# Varying an antibody Fv against CyaY

A binding site built largely from β-strands poses a chemical problem: the binder must cover exposed nonpolar side chains while compensating the polar groups among them for the water they lose. The target here was such a surface on CyaY, an iron-sulfur cluster assembly protein from Azotobacter vinelandii. All structures and binding effects below were computed, and none was measured.

Target sequence: MSLTEARFHELIDDLQQNVEDVFEDSDLDVDLENSAGVLSVRFENGSQLILSRQEPLRQLWLAARSGGFHFDYDEAGGRWICDASGDSLGELLARVTLEQIGEELEFPEL

Starting Fv: VH: QVTLVESGGGVVQPGRSLRLSCAFSGFSLSTNLVGVGWIRQAPGKGLEWVAHIQGEDTKYYNPALKSRFTISRDNSKNTLYLQMNSLRAEDTAVYFCARIEWQNDMLFDYWGQGTTVTVSS VL: DIQMTQSPSFLSASVGDRVSITCKASQDIHKYVAWYQQKPGKAPKLLIYYASELQSGVPDRFSGSGSGTDFTLTISSLQPEDFATYYCQQYYSTPWTFGQGTKLEIK

Here is the predicted structure of the unmutated complex.
């Protein structure tokens, strides 16, 4: 891992804010909570997404109903990339949101 | 306190059917980032994943068993089921129910004590 | 299907010993490996997830390492309660598969 601890947290803070902004700007009735560096998105149907930081690994972790997804930051591309699939965080967030609540949202390059 | 309790095992003849149940408490599948599933262990053998459910209705099956086994759940009763059809001697095993927790990749973090299925003529 | 091959199948050691059990995946599975302990007549117990993360309540003499295809469970100072059968499991892709197990006996 080439990221410093400080830069890692800065990058996670930025992505969590961008995710919050997408949901806040949507018509969706969601409950957003960011506590101790963990972002929880709770949908009206009771399902949720959790975005947490795994500091020793320098990874973002996304927990969704369909599973757990782990992301490394790609400095060259300026995005978080799933270590198993190669999908970006934005692509996976859109997919799991559609799966959980049937709504199509677009996320920025994340 | 998370608990899982299996039931429905017994002795059956080849070709017959059996439905296993897993009653769980201390968590809810409708509001949590969890899954529940079935793992079996034949006598003196290792562990084999059978099937699991993630979220409300996403089901995954061991391909070798998918033609004969169906996983389901009843959210109102916090109960997971395994319908086993066309049973064979090789299906003889202890069947465990276990929880998956995706926030921390904890598979399978809690297990029941199992229910025994014996398929013999 | 991804095959998980454990070695050794059987291991005998004394209290206080450091022991290691290895698991090899038939393809790159990154760090999607869990380790379980199973005592006779009991359900398995989760020890390690994501190759190296220790489950809550598990003694810190247990550790996991590895990435890609080769994974190791280590017990740094063997205790009498540690004799059991140990299994690795991949959860990279379905069907999820387990190693065949390693039976650890205390001399």
């Amino acid at each position: 891992m080439s990221l410093t601890e400080a830069r890692f947290h800065e990058l996670i803070d930025d992505l969590q804010q961008n995710v919050e902004d997408v949901f806040e700007d949507s018509d969706l009735d969601v409950d957003l909570e960011n506590s101790a560096g963990v972002l929880s998105v709770r949908f009206e149907n009771g399902s949720q997404l959790i975005l947490s930081r795994q500091e020793p690994l320098r990874q973002l972790w996304l927990a969704a109903r369909s599973g757990g997804f782990h992301f490394d930051y790609d400095e060259a591309g300026g995005r978080w990339i799933c270590d198993a699939s190669g999908d970006s965080l934005g692509e996976l967030l859109a997919r799991v949101t559609l799966e959980q609540i049937g709504e199509e949202l677009e996320f920025p390059e994340l | 306190q998370v608990t899982l309790v299996e039931s429905g095992g017994g002795v059956v003849q080849p070709g017959r059917s059996l439905r296993l149940s897993c009653a769980f408490s201390g968590f809810s599948l409708s509001t949590n980032l969890v899954g529940v599933g079935w793992i079996r262990q034949a006598p003196g053998k290792g562990l084999e994943w059978v099937a699991h459910i993630q979220g409300e209705d996403t089901k995954y099956y061991n391909p070798a068993l998918k033609s004969r086994f169906t996983i389901s759940r009843d959210n109102s009763k916090n109960t997971l089921y395994l319908q086993m059809n066309s049973l064979r001697a090789e299906d003889t095993a202890v069947y465990f129910c276990a929880r998956i927790e995706w926030q921390n990749d904890m598979l399978f973090d809690y297990w029941g004590q199992g229910t025994t299925v014996t398929v013999s003529s | 299907d991804i095959q998980m091959t454990q070695s050794p199948s059987f291991l005998s050691a004394s209290v206080g010993d450091r022991v290691s059990i290895t698991c090899k995946a038939s393809q790159d599975i990154h760090k999607y490996v869990a380790w379980y302990q199973q005592k006779p007549g009991k359900a398995p117990k989760l020890l390690i997830y994501y190759a190296s993360e220790l489950q809550s309540g598990v003694p810190d003499r247990f550790s996991g390492s590895g990435s890609g295809t080769d994974f190791t469970l280590t017990i740094s100072s063997l205790q009498p309660e540690d004799f059991a059968t140990y299994y690795c499991q991949q959860y990279y892709s379905t069907p999820w598969t387990f190693g065949q197990g390693t039976k650890l006996e205390i001399k």

Binder residues carry H: for the heavy chain or L: for the light chain, and target residues have no prefix. Numbering is sequential along each chain and follows no antibody scheme. Each candidate was made from, and compared with, the incumbent, the best design up to that point.

## 1. L:Y50T

L:Y50T was predicted to be detrimental to binding, relative to the starting design. Neither Fv could be placed on the target with confidence, so no contacts explained the cost of trading this CDR-L2 aromatic ring for a short, branched side chain. The start remained the incumbent.

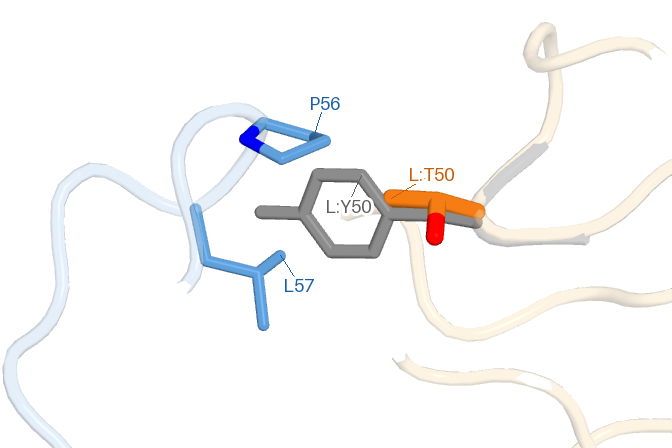
L:Y50T near Pro56 and Leu57, with the old binder laid onto the new pose, the old side chain gray, the new one orange and target residues blue. Dashes in these pictures mark polar contacts in a single prediction; the text counts only contacts that most of the models share.

## 2. H:T58D

Where H:T58D was made, the predicted affinity climbed steeply. The previously unplaced Fv now had a well-defined pose, in which H:Asp58 of CDR-H2 lay against Arg65 and formed a salt bridge with it. Threonine has no charge to offer this loop arginine, so the new ion pair probably helped anchor the binder. The change was carried forward.

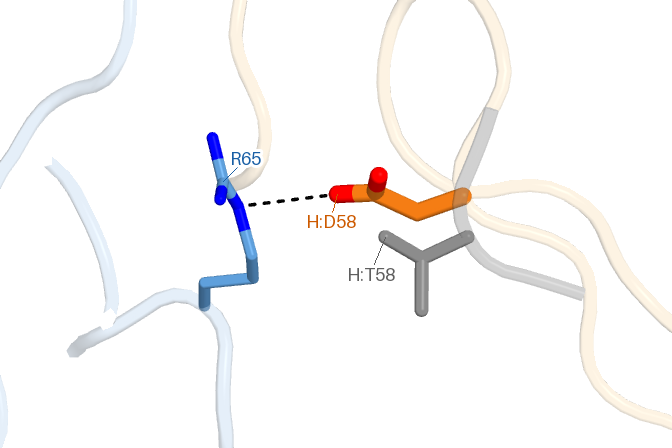
H:T58D beside Arg65, with the old binder superimposed on the new pose.

## 3. L:Y50H

Following L:Y50H, the target was expected to be bound far worse than by the incumbent. L:Tyr50 had rested against Leu57, Trp61 and His70 while hydrogen bonding to Gln59 and Asp83. With histidine, no reliable pose emerged. The smaller ring presumably could neither cover the same surface nor reach those polar partners, and tyrosine was kept.

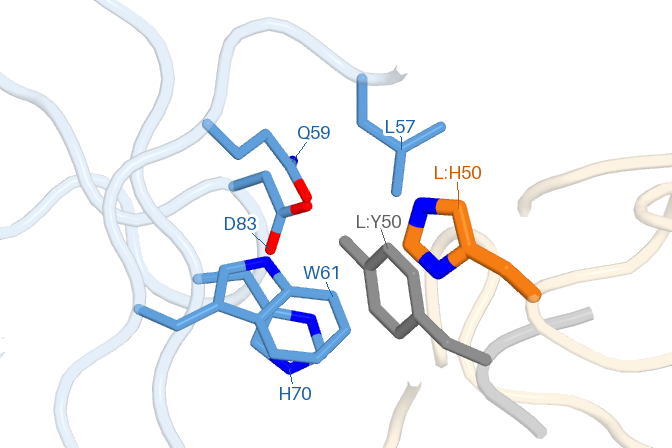
L:Y50H among Leu57, Gln59, Trp61, His70 and Asp83.

## 4. H:Q54D/H:D105L/L:Y50H

H:Q54D/H:D105L/L:Y50H was computed to be highly detrimental relative to the incumbent. H:Gln54 in CDR-H2 had only grazed Arg65, whereas H:Asp105 in CDR-H3 had leaned on Trp61 and hydrogen bonded to His70. The candidate had no dependable placement and was dropped. Since L:Y50H alone had already caused a large loss, the other two changes could not be judged.

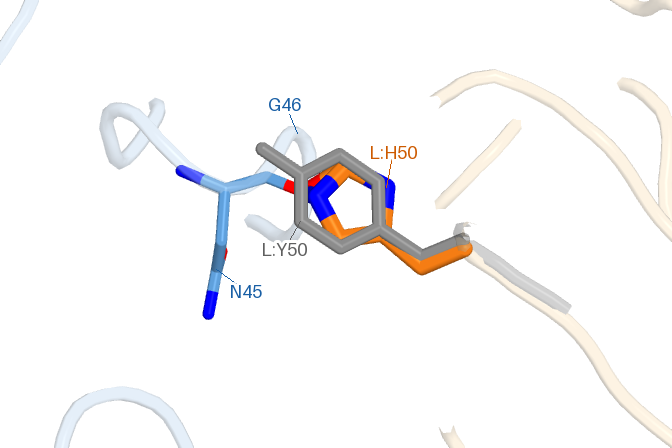
L:Y50H near Asn45 and Gly46, with the old binder laid onto the new pose.

## 5. H:N32T/L:H30W/L:K31Q

With H:N32T/L:H30W/L:K31Q, the modelled affinity fell sharply. H:Asn32 in CDR-H1 had contacted Ser47 and Arg65 and hydrogen bonded to the Gln48 backbone. In CDR-L1, L:His30 had touched Ala84 and bonded to its backbone, while L:Lys31 had no regular partner. The new pose was uncertain. Lost backbone bonds or tryptophan's bulk may have been responsible, but the causes were not separable. The incumbent stood.

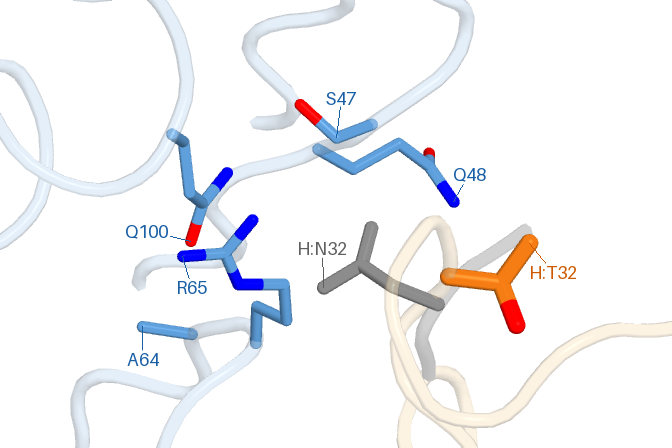
H:N32T with Ser47, Gln48, Ala64, Arg65 and Gln100.

## 6. L:H30K/L:K31H/L:Y49L

After L:H30K/L:K31H/L:Y49L, the target was predicted to be bound about as well as by the incumbent. L:Lys30 still touched Ala84 but lacked histidine's backbone bond, and L:His31 merely brushed Asp83. In the framework, L:Leu49 met Trp61 as tyrosine had, suggesting that a nonaromatic hydrophobe could serve there.

Elsewhere, H:Trp102 reached Val38, H:Asp105 settled against His70, and L:Tyr32 gained a hydrogen bond to Asp83. Gains and losses may have cancelled, and none of the changes was kept.

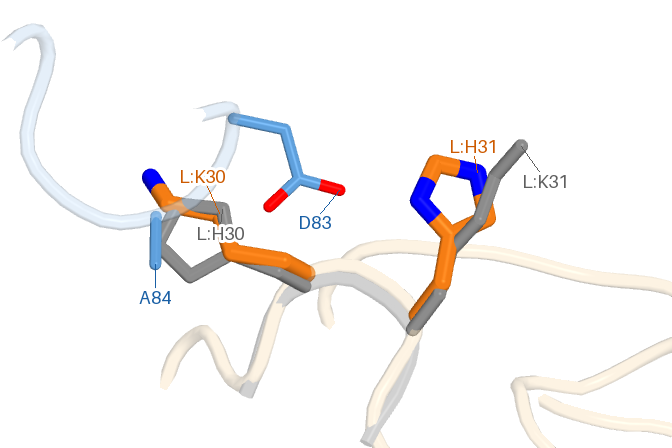
L:H30K/L:K31H beside Asp83 and Ala84.

## 7. H:L33V/L:H30K/L:K31R

H:L33V/L:H30K/L:K31R was predicted to benefit binding relative to the incumbent. In CDR-H1, the shorter H:Val33 retained leucine's contacts with Gln48, Ile50 and Ala63 but gave up Ala64. L:Lys30 again touched Ala84 without the backbone bond, and L:Arg31 just reached Leu57. H:Trp102 picked up Val38, and L:Tyr32 both packed against Asp83 and hydrogen bonded to it.

Valine may have let the neighboring loops seat better. However, no change was isolated, and similar contacts had appeared in the neutral sixth candidate, so they explained the gain only partly. All three changes entered the incumbent.

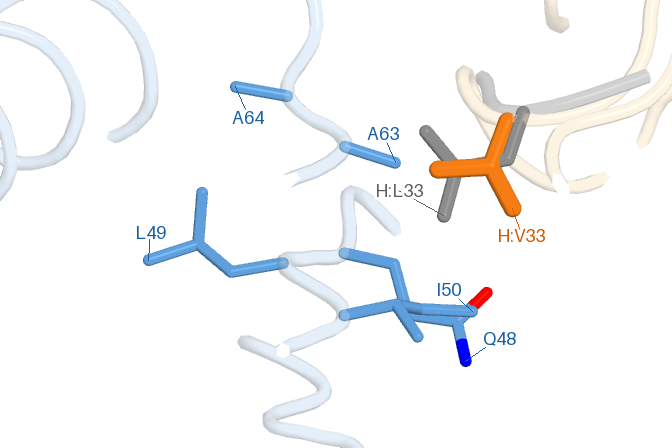
H:L33V with Gln48, Leu49, Ile50, Ala63 and Ala64.

## 8. H:N32Q/H:W102E

Where H:N32Q/H:W102E was introduced, the computed affinity dropped a long way. H:Gln32, one methylene longer than asparagine, lost the Gln48 backbone bond and found no lasting contact. In CDR-H3, H:Trp102 had covered Val38 and Ile50, whereas H:Glu102 made only a backbone-to-backbone hydrogen bond with Gly68.

The pose shifted: H:Val33 left Gln48 and Ile50 for Arg65, and H:Thr31 lost its bond to Gln48. New contacts from H:Gln103 to Ala63 and H:Asp105 to His70 did not compensate. A carboxylate probably suited the nonpolar patch poorly, though either change could have driven the loss. Neither was retained.

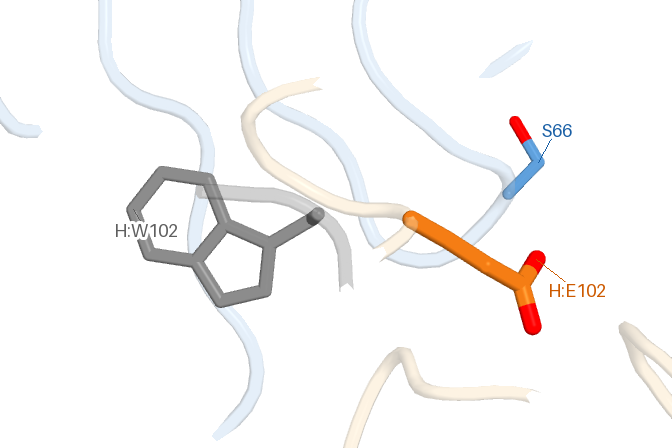
H:W102E near Ser66, with the old binder superimposed on the new pose.

## 9. H:M106L/L:Y50S

Following H:M106L/L:Y50S, binding was expected to be much weaker than the incumbent's. H:Met106 in CDR-H3 had made no consistent contact, while L:Tyr50 had engaged Leu57, Gln59, Trp61, His70 and Asp83. The candidate could not be positioned reliably and was set aside. Given the earlier results with threonine and histidine, removal of the tyrosine was the likelier cause.

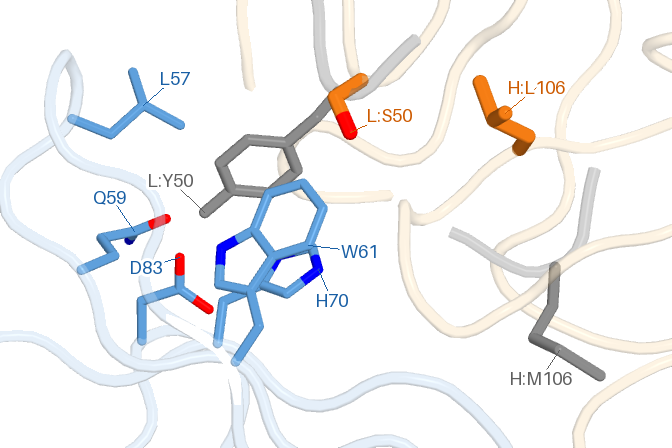
H:M106L/L:Y50S with Leu57, Gln59, Trp61, His70 and Asp83.

## 10. L:Y32F

L:Y32F was modelled as strongly detrimental to binding. In the incumbent, L:Tyr32 of CDR-L1 lay against His70, Asp83 and Ala84 and hydrogen bonded to the first two. Phenylalanine lacks only the hydroxyl, yet it left no convincing pose, which suggested that those bonds mattered greatly. The tyrosine stayed.

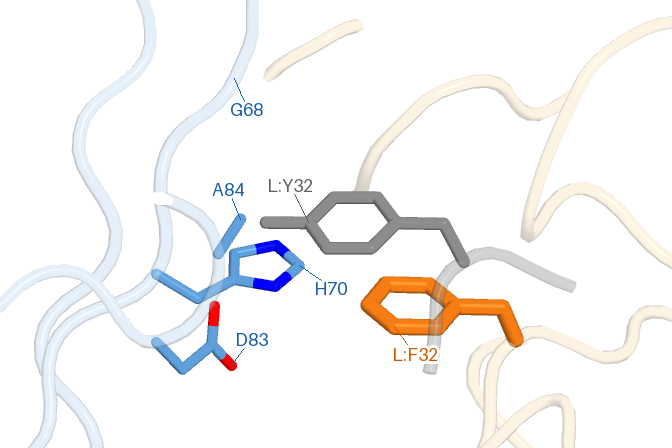
L:Y32F among Gly68, His70, Asp83 and Ala84.

## 11. H:D105N

With H:D105N, the predicted affinity sank far below the incumbent's. H:Asp105 had contacted Trp61 and hydrogen bonded to His70, but asparagine left the placement unresolved. The amide is similar in size, but removes the charge and replaces an acceptor oxygen with a donor group. The site near His70 therefore seemed to favor a carboxylate, and aspartate was retained.

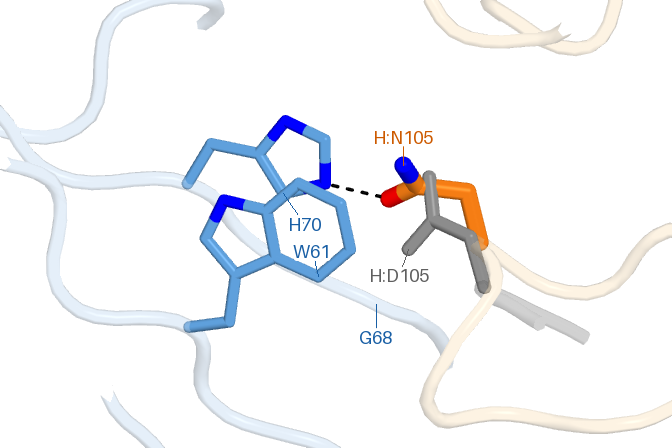
H:D105N beside Trp61, Gly68 and His70.

## 12. H:N32S/H:M106F

After H:N32S/H:M106F, the target was predicted to be bound better than by the incumbent. H:Ser32 preserved asparagine's contacts with Ser47 and Arg65 and its bond to the Gln48 backbone. Where methionine had lacked a stable partner, H:Phe106 lay across Ala63, Gly67 and Gly68. Such small residues leave the strand backbone accessible to a flat ring, a plausible source of the gain, although neither change was tested alone.

H:Thr31 now bonded to Gln48 backbone to backbone, H:Trp102 exchanged Val38 for Ala63, H:Asp105 added packing against His70, and L:Lys30 left Ala84. Both changes were carried forward.

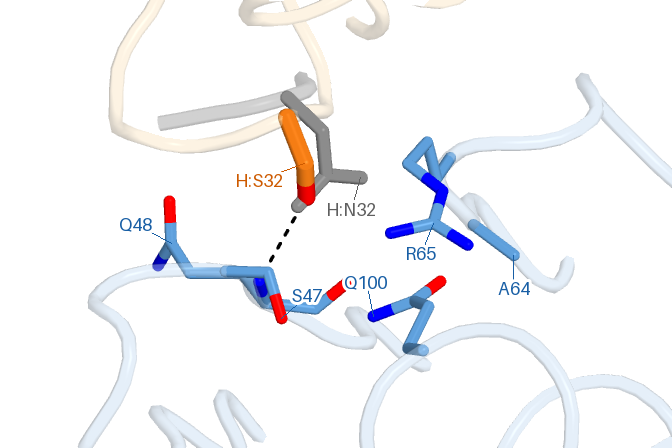
H:N32S with Ser47, Gln48, Ala64, Arg65 and Gln100.

## 13. H:T31A/H:V33Y/L:R31V

H:T31A/H:V33Y/L:R31V was computed to be severely detrimental relative to the incumbent. H:Thr31 had touched Gln48 and paired with its backbone, H:Val33 had fitted against Ile50, Ala63 and Ala64, and L:Arg31 had scarcely met Leu57. No trustworthy pose remained. Tyrosine may have been too large for valine's space, though the other changes could have contributed. The incumbent was unchanged.

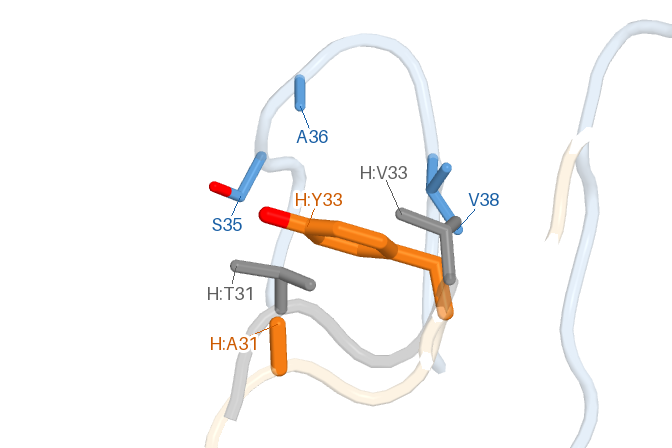
H:T31A/H:V33Y near Ser35, Ala36 and Val38, with the old binder laid onto the new pose.

## 14. H:S30Y

Where H:S30Y was made, the predicted affinity was roughly preserved. H:Ser30 in CDR-H1 had skimmed Gly46 and Ser47, and tyrosine made fuller contact with Gly46. L:Lys30 regained Ala84, but H:Thr31 lost its backbone bond to Gln48, perhaps offsetting the added packing. The change was not adopted.

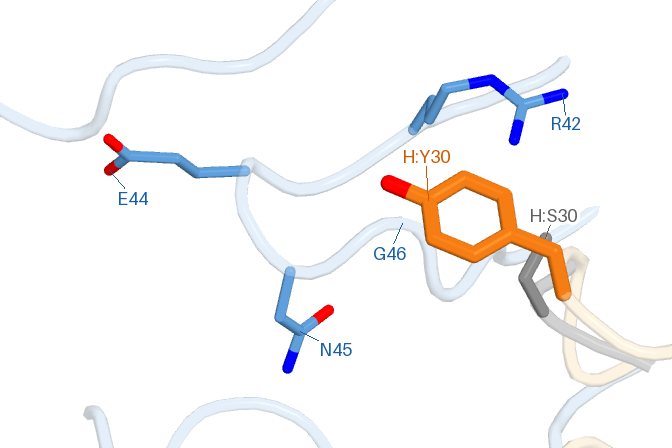
H:S30Y with Arg42, Glu44, Asn45 and Gly46.

## The best design and what the target favored

Candidate 12 ranked best overall, with predicted binding far better than the start's and a confidently modelled interface. It carried H:N32S/H:L33V/H:T58D/H:M106F/L:H30K/L:K31R.

Final Fv: VH: QVTLVESGGGVVQPGRSLRLSCAFSGFSLSTSVVGVGWIRQAPGKGLEWVAHIQGEDDKYYNPALKSRFTISRDNSKNTLYLQMNSLRAEDTAVYFCARIEWQNDFLFDYWGQGTTVTVSS VL: DIQMTQSPSFLSASVGDRVSITCKASQDIKRYVAWYQQKPGKAPKLLIYYASELQSGVPDRFSGSGSGTDFTLTISSLQPEDFATYYCQQYYSTPWTFGQGTKLEIK

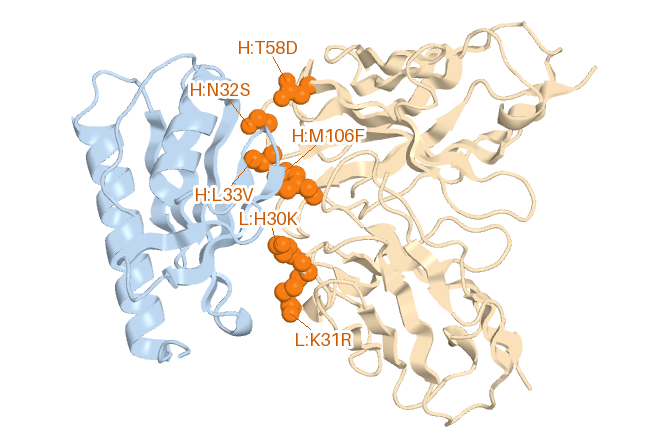
The whole final complex, with the target pale blue, the binder pale orange and side chains that differ from the start as orange spheres.

The predictions most clearly favored two carboxylates and two tyrosines, each supported by a single-change comparison. H:Asp58 paired with Arg65, and H:Asp105 bonded to His70. L:Tyr32 reached His70 and Asp83, while L:Tyr50 covered Leu57, Trp61 and His70 and bonded to Gln59 and Asp83.

Combined changes gave more tentative support to a small polar residue at H:32 that can bond to the Gln48 backbone, a compact hydrophobe at H:33, tryptophan at H:102 over Ile50, and phenylalanine at H:106 over Ala63, Gly67 and Gly68. Positions H:30, L:30, L:31 and L:49 tolerated some variation.

The predictions argued against shrinking L:Tyr50, removing the L:Tyr32 hydroxyl or neutralizing either aspartate. Less certainly, they disfavored a longer or branched side chain at H:32, a bulky ring at H:33 and a negative charge at H:102.